Engineer: The target is the dinitrogenase iron-molybdenum cofactor biosynthesis protein from Coriobacteriia: MRIAVACQGLDVAPRFARSSSFMCYRVDRGMFADCQNMPNLSFPPAQLAQVLKDLDVSVMIVNRIDPTSETALKAAGIEVQAGYTGTASAAARTYIGRTLSGTHEELEAS

The starting minibinder is: HLTPAEKAKLLDQSKSNYKAYKKLHELIAAYVKSLVETGQGGSPELQAERQQILVEFAANVQMYKDKIEALEAM

Here is the predicted structure of the unmutated complex.
């Protein structure tokens, strides 16, 4: 599976619509295996959601997101995780840590 | 002086990156072509920026293809 972070530069974009790129992290057993950077080419929201699904993205990490984009991502089966700030990699790690806490798995508790 | 396990891991990562960038290149190329064909190509500067992004994706595809071939030749 992959986790995408909506970015402006190296940081989570303050607004999803103003993202310059998406960092797509491949996650394997709670660890980052690799990542790809996809520049934002002003995709219509439904087309962006389909591109992300074709890359096996299941989660989009954002700070603030407009309702149209959020609806399109959810309609494609992509979970939207809002309220993230900081660097893209830190936001992705925070999400993974929250997911492990929510499932009571201890892989990243140490 | 790679161990067999290290070689296998690098091959897995290189194949993953190759497939991802190849798919990105294909999807983005199709989208950019659609914009031009429907008269939504924009300014010459915007079109050049999109083409540079496609060149960068193609370079990544080739780089990971070369890595796979080099690792398989070991």

All structures and binding outcomes here are computed predictions, not measurements.

Would the binder replacements Asp12→Glu, Tyr31→Thr and Arg50→Phe strengthen its grip?

Analyst: No, the predicted grip weakens. Originally, Asp12 forms a salt bridge with target Arg26, Tyr31 rests on target Phe43, Pro44 and Gln47, and Arg50 grazes target Leu41. The variant has no reliable pose, and no single replacement can be blamed.

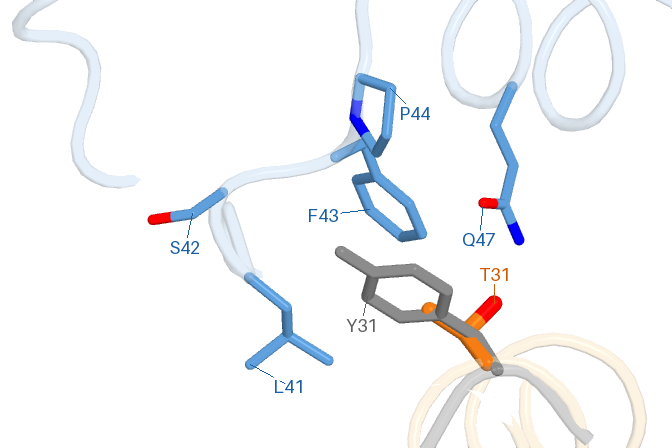
Tyr31→Thr, overlaid on the earlier pose near target Phe43, Pro44 and Gln47, with the old side chain gray, the new orange and target residues blue. Here and below, any dashes link polar atoms that lie close in one sampled model; the text goes by what most predictions agree on, which may be fewer bonds.

Engineer: Is the Gln13→Trp, Leu27→Trp variant worse than the running best, still the starting design?

Analyst: Yes, it is predicted to be far worse. Gln13 hydrogen-bonds to the backbone of target Ala33, and Leu27 lies against target Val51 and Asp54. Tryptophan may be too bulky at either site, but the variant cannot be placed confidently.

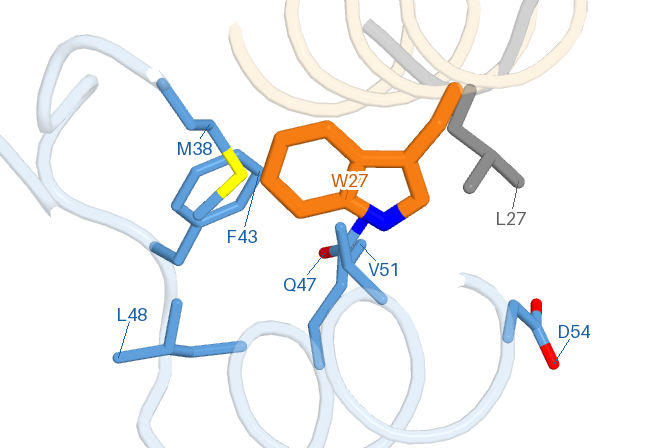
Leu27→Trp, overlaid on the earlier pose near target Met38, Phe43, Val51 and Asp54.

Engineer: Does Ser16→Glu with Leu27→Phe improve binding, or is it a liability?

Analyst: It's a large predicted liability, with no dependable pose. Ser16 hydrogen-bonds to target Arg2, Arg26 and Asp34. Longer, charged glutamate may disrupt that network, or phenylalanine may fit poorly where Leu27 sits.

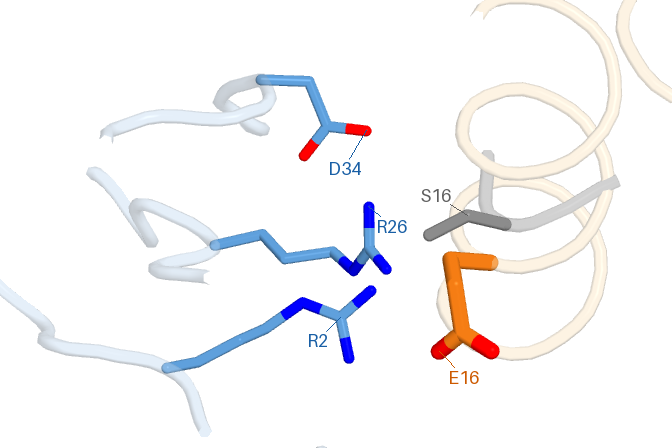
Ser16→Glu beside target Arg2, Arg26 and Asp34.

Engineer: Would Asn17→Met alone strengthen the grip?

Analyst: No, the modelled grip is far weaker and the pose uncertain. Asn17, on the binder's first helix, hydrogen-bonds to target Gln36. Methionine lacks the amide for that bond, which probably explains the loss.

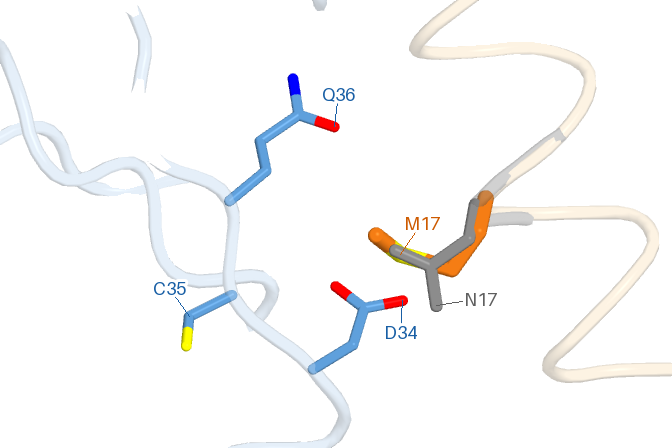
Asn17→Met beside target Asp34, Cys35 and Gln36.

Engineer: Is Leu27→Lys worse than the running best?

Analyst: Yes, predicted binding is far worse, and no convincing pose emerges. Lysine could in principle pair with target Asp54, but leucine's hydrophobic contact with target Val51 seems to matter more.

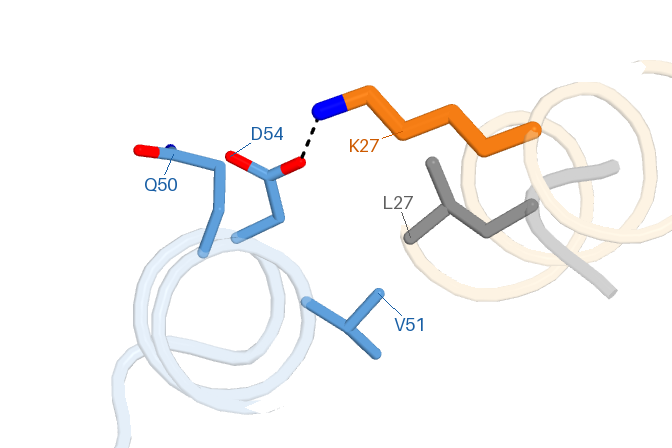
Leu27→Lys beside target Gln50, Val51 and Asp54.

Engineer: Do Ile53→Tyr and Phe57→Glu, on the second helix, help or hurt?

Analyst: Neither; they're predicted to be neutral, so the starting design stays. Tyr53 keeps isoleucine's contacts with target Pro39 and Leu41, while Glu57 gives up phenylalanine's contact with that proline. Gains and losses along the binder's first helix may cancel out.

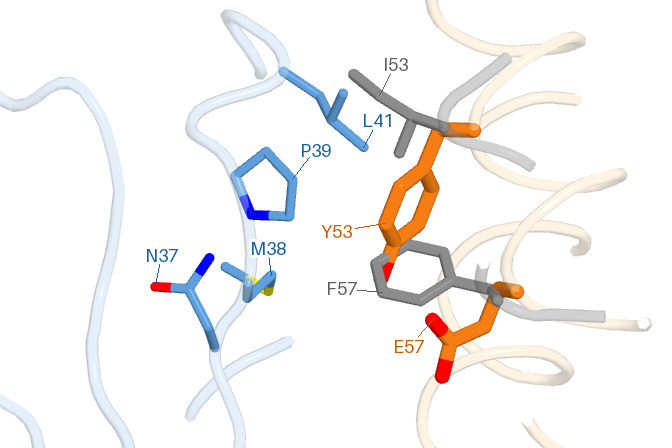
Ile53→Tyr and Phe57→Glu near target Pro39 and Leu41.

Engineer: Would Tyr31→His with Phe57→Ile strengthen the grip?

Analyst: Yes, predicted binding strengthens greatly, and this becomes the running best. Where tyrosine lies on target Phe43, Pro44 and Gln47, His31 hydrogen-bonds to target Gln47 and Asp54 and touches Gln50 and Val51 on the same helix. Ile57 still meets target Pro39. Binder Leu27, Ile28 and Leu35 gain contacts, so the smaller side chains may let the helices seat better, though neither replacement is tested alone.

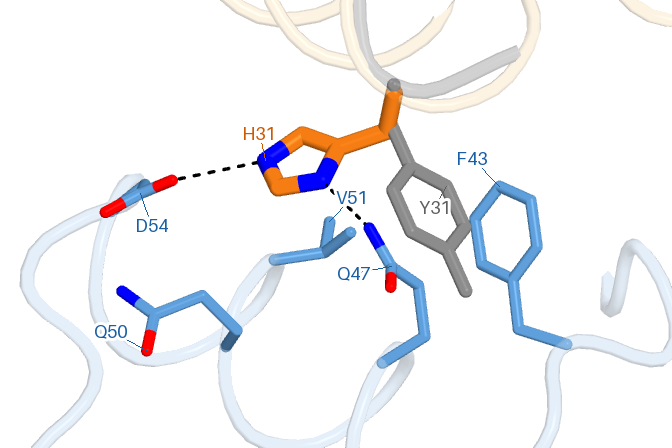
Tyr31→His near target Gln47, Gln50, Val51 and Asp54, with the old binder overlaid on the new pose.

Engineer: Is Ala20→Phe worse than this running best?

Analyst: No, it's predicted to be better and is carried forward. Alanine hardly reaches the target, whereas Phe20 nestles against target Arg2, Cys24, Gln36 and Leu55. The ring probably fills unused space. The gain comes even though binder His31 loses both hydrogen bonds.

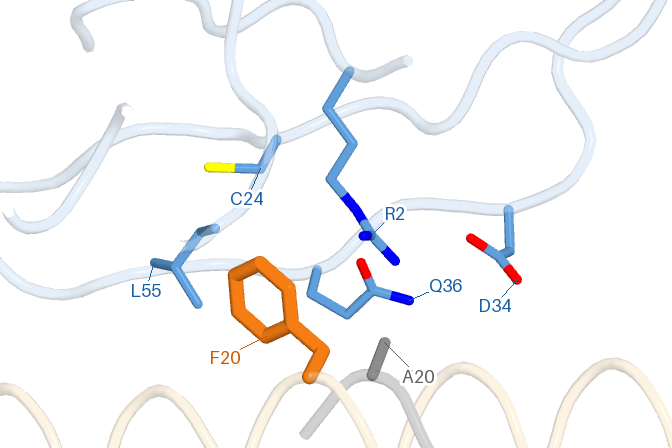
Ala20→Phe among target Arg2, Cys24, Gln36 and Leu55.

Engineer: Does Asp12→Trp with Leu27→His improve binding, or is it a liability?

Analyst: It's a large computed liability. Trp12 trades the salt bridge for contact with target Arg26 and Ala33. His27 adds a hydrogen bond to target Asp54 but loses target Leu55. The new interactions apparently don't repay what is lost.

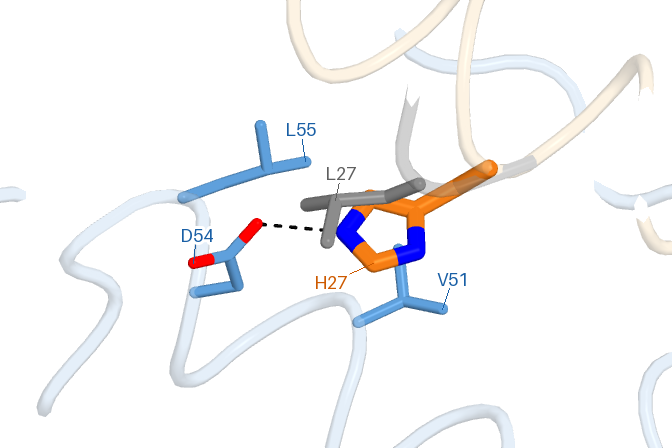
Leu27→His beside target Val51, Asp54 and Leu55.

Engineer: Would Phe20→Ile, Leu24→Pro and Leu27→Asp strengthen the grip?

Analyst: No, the predicted grip is far weaker, with no trustworthy pose. All three original side chains touch target Leu55, and Leu24 also meets target Met38. Losing the ring, distorting the helix with proline and putting a negative charge near target Asp54 could each contribute.

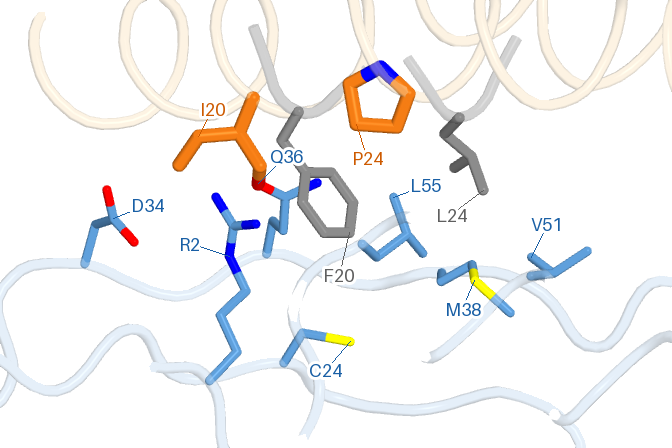
Phe20→Ile and Leu24→Pro near target Cys24, Gln36, Met38 and Leu55.

Engineer: Is Arg50→Ile worse than the running best?

Analyst: Yes, far worse in the prediction. In the running best, Arg50 reaches from the second helix to hydrogen-bond with the backbone of target Leu41 and Ser42, while lying against target Leu41 and Phe43. Isoleucine makes no lasting contact, presumably because its side chain is shorter and cannot donate those bonds.

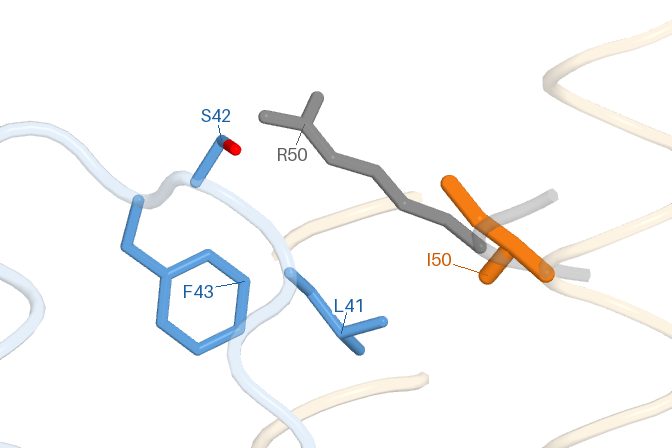
Arg50→Ile beside target Leu41, Ser42 and Phe43.

Engineer: Does Leu27→Met improve binding, or is it a liability?

Analyst: It's a predicted liability. Methionine touches target Val51, Asp54 and Leu55 just as leucine does, so those contacts don't explain it. Binder Ile28 and Val32 both lose target Phe43, which suggests the helix sits differently.

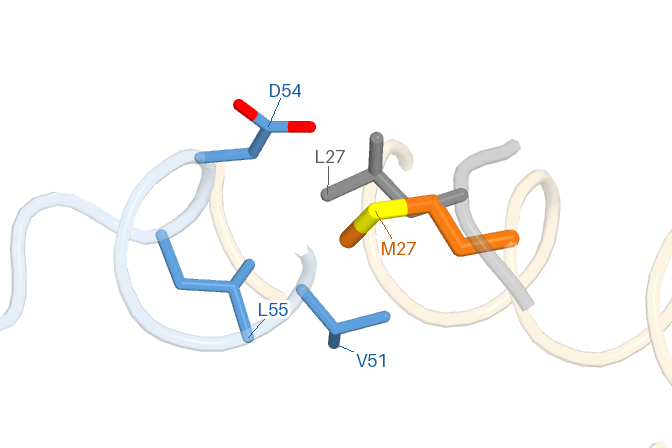
Leu27→Met beside target Val51, Asp54 and Leu55.

Engineer: Would Asn17→Leu with Phe20→Ile strengthen the grip?

Analyst: No, this step weakens the modelled grip. Leu17 touches target Asp34 instead of hydrogen-bonding to target Gln36, and Ile20 no longer reaches target Cys24. Either loss could be responsible.

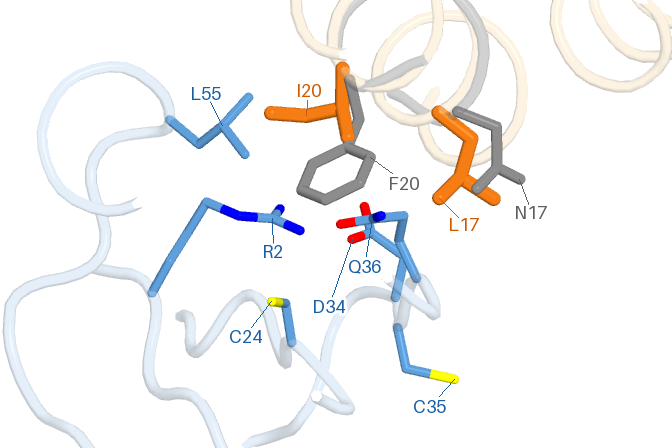
Phe20→Ile and Asn17→Leu near target Cys24, Asp34 and Gln36.

Engineer: Is the Asp12→Glu, Leu35→Tyr variant worse than the running best?

Analyst: Yes, it's expected to bind worse. Glu12 keeps the salt bridge to target Arg26, and Tyr35 keeps leucine's contacts with target Phe43 and Pro44. Binder His31 loses some packing but gains a hydrogen bond, so the contacts offer no clear explanation.

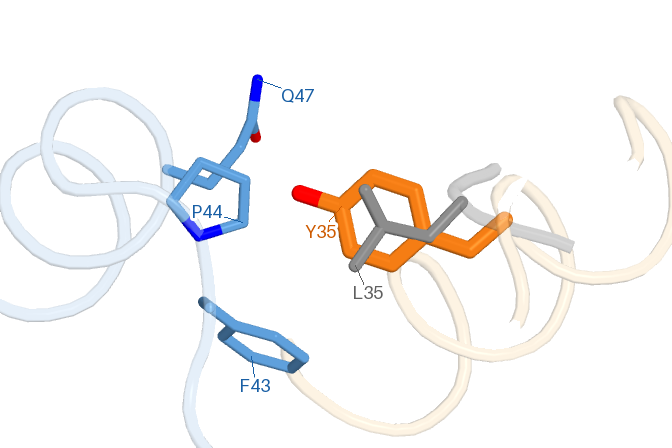
Leu35→Tyr beside target Phe43, Pro44 and Gln47.

Engineer: Do Ser16→Thr, Ile28→Ser and His31→Ile improve binding, or are they a liability?

Analyst: They improve predicted binding, and all three join the running best. Thr16 loses serine's hydrogen bonds, Ser28 still touches target Leu41 and Phe43, and Ile31 keeps target Phe43 and Gln47 while leaving target Gln50 and Val51. Elsewhere, binder Lys23 gains a hydrogen bond to the backbone of target Asp54, and binder Leu54 meets target Leu41. A better overall fit is plausible, but the credit can't be divided.

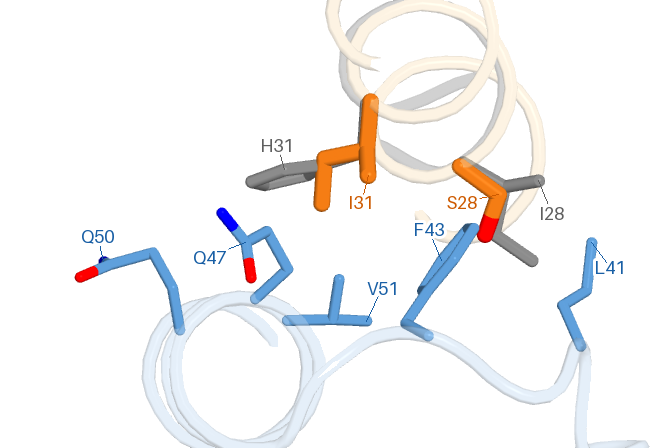
His31→Ile and Ile28→Ser near target Leu41, Phe43 and Gln47.

Engineer: Would Leu24→His strengthen the grip?

Analyst: No, predicted binding stays roughly where it is, so leucine remains. His24 keeps target Met38 and adds target Leu55, while binder Ile57 loses target Pro39, perhaps an even trade.

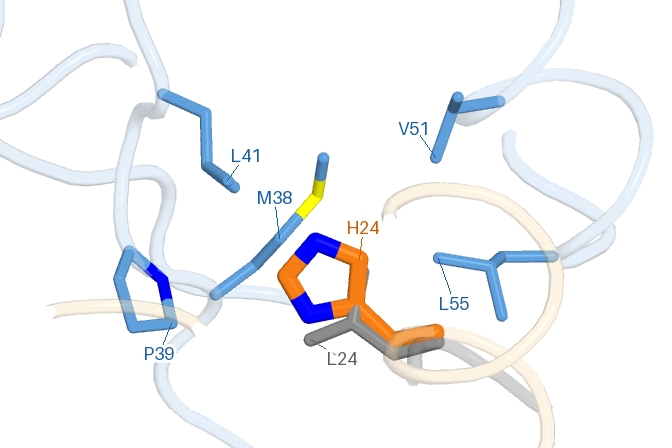
Leu24→His near target Met38, Pro39 and Leu55.

Engineer: Is the Phe20→Ile, Tyr21→Thr, Lys23→Glu variant worse than the running best?

Analyst: Yes, computed binding is worse. Ile20 retains only target Gln36. Thr21 merely brushes that residue and loses tyrosine's hydrogen bond to the backbone of target Asn37. Glu23 loses lysine's hold on target Asp54, possibly through charge repulsion. This step doesn't separate their effects.

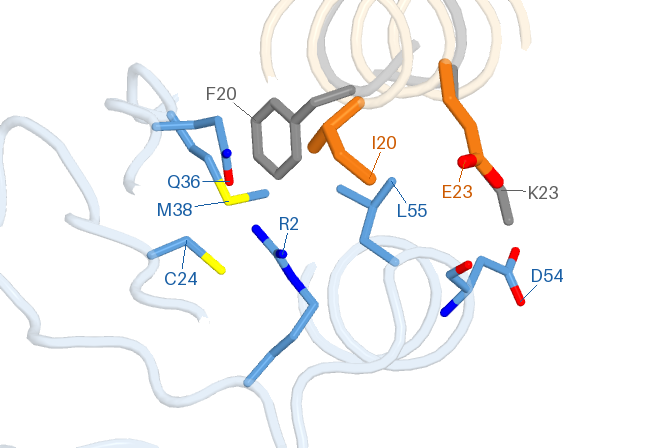
Phe20→Ile and Lys23→Glu near target Gln36, Asp54 and Leu55.

Engineer: Does Tyr21→Glu alone improve binding, or is it a liability?

Analyst: Neither; it's predicted to be neutral, and tyrosine stays. Glu21 only grazes target Asn37, giving up the backbone hydrogen bond there and the contact with target Gln36. Those interactions appear dispensable.

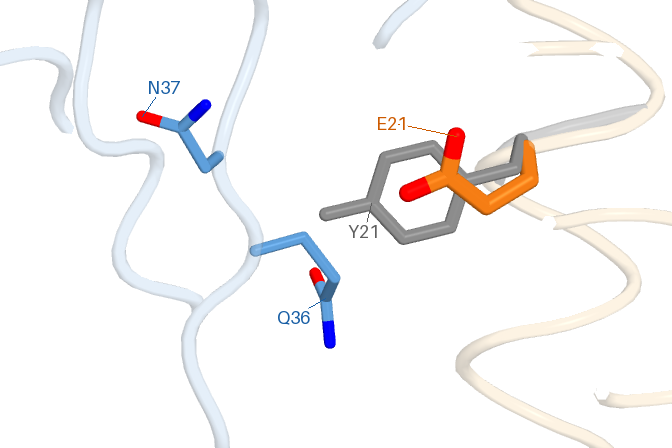
Tyr21→Glu beside target Gln36 and Asn37.

Engineer: Which design is best overall?

Analyst: The one carrying Ser16→Thr, Ala20→Phe, Ile28→Ser, Tyr31→Ile and Phe57→Ile. It has a confidently modelled interface and is predicted to bind far better than the start: HLTPAEKAKLLDQSKTNYKFYKKLHELSAAIVKSLVETGQGGSPELQAERQQILVEIAANVQMYKDKIEALEAM

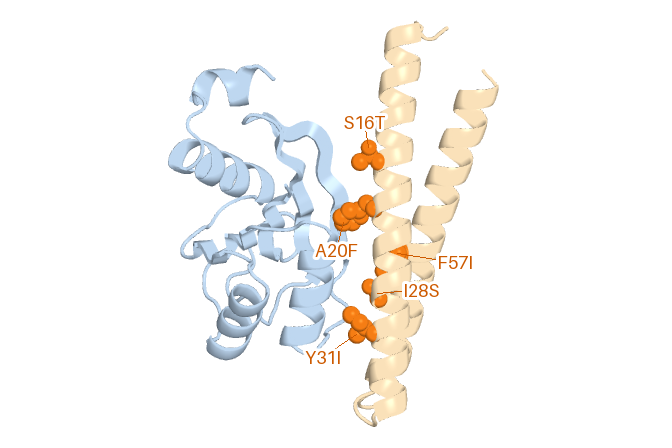
The final complex, with the target pale blue, the binder pale orange and side chains that differ from the start as orange spheres.

Engineer: What does this target want from a binder?

Analyst: The predictions favor well-fitted hydrophobic side chains flanked by specific hydrogen bonds. Single replacements give the clearest evidence: an aromatic ring at binder position 20 against target Arg2, Cys24, Gln36 and Leu55; leucine at 27 against target Val51, Asp54 and Leu55; asparagine at 17 bonding to target Gln36; and arginine at 50 holding the backbone of the target's Leu41–Ser42 loop.

Grouped replacements less directly support isoleucine at binder positions 31 and 57, against target Phe43 and Pro39 respectively, and lysine at 23 beside target Asp54. Binder position 21 tolerates glutamate, and 24 tolerates histidine.

The predictions argue against hydrophobic replacements at binder positions 17 and 50, and probably proline within the first helix. They also favor leaving Leu27 alone, since every variant that changes it fares worse, even with methionine.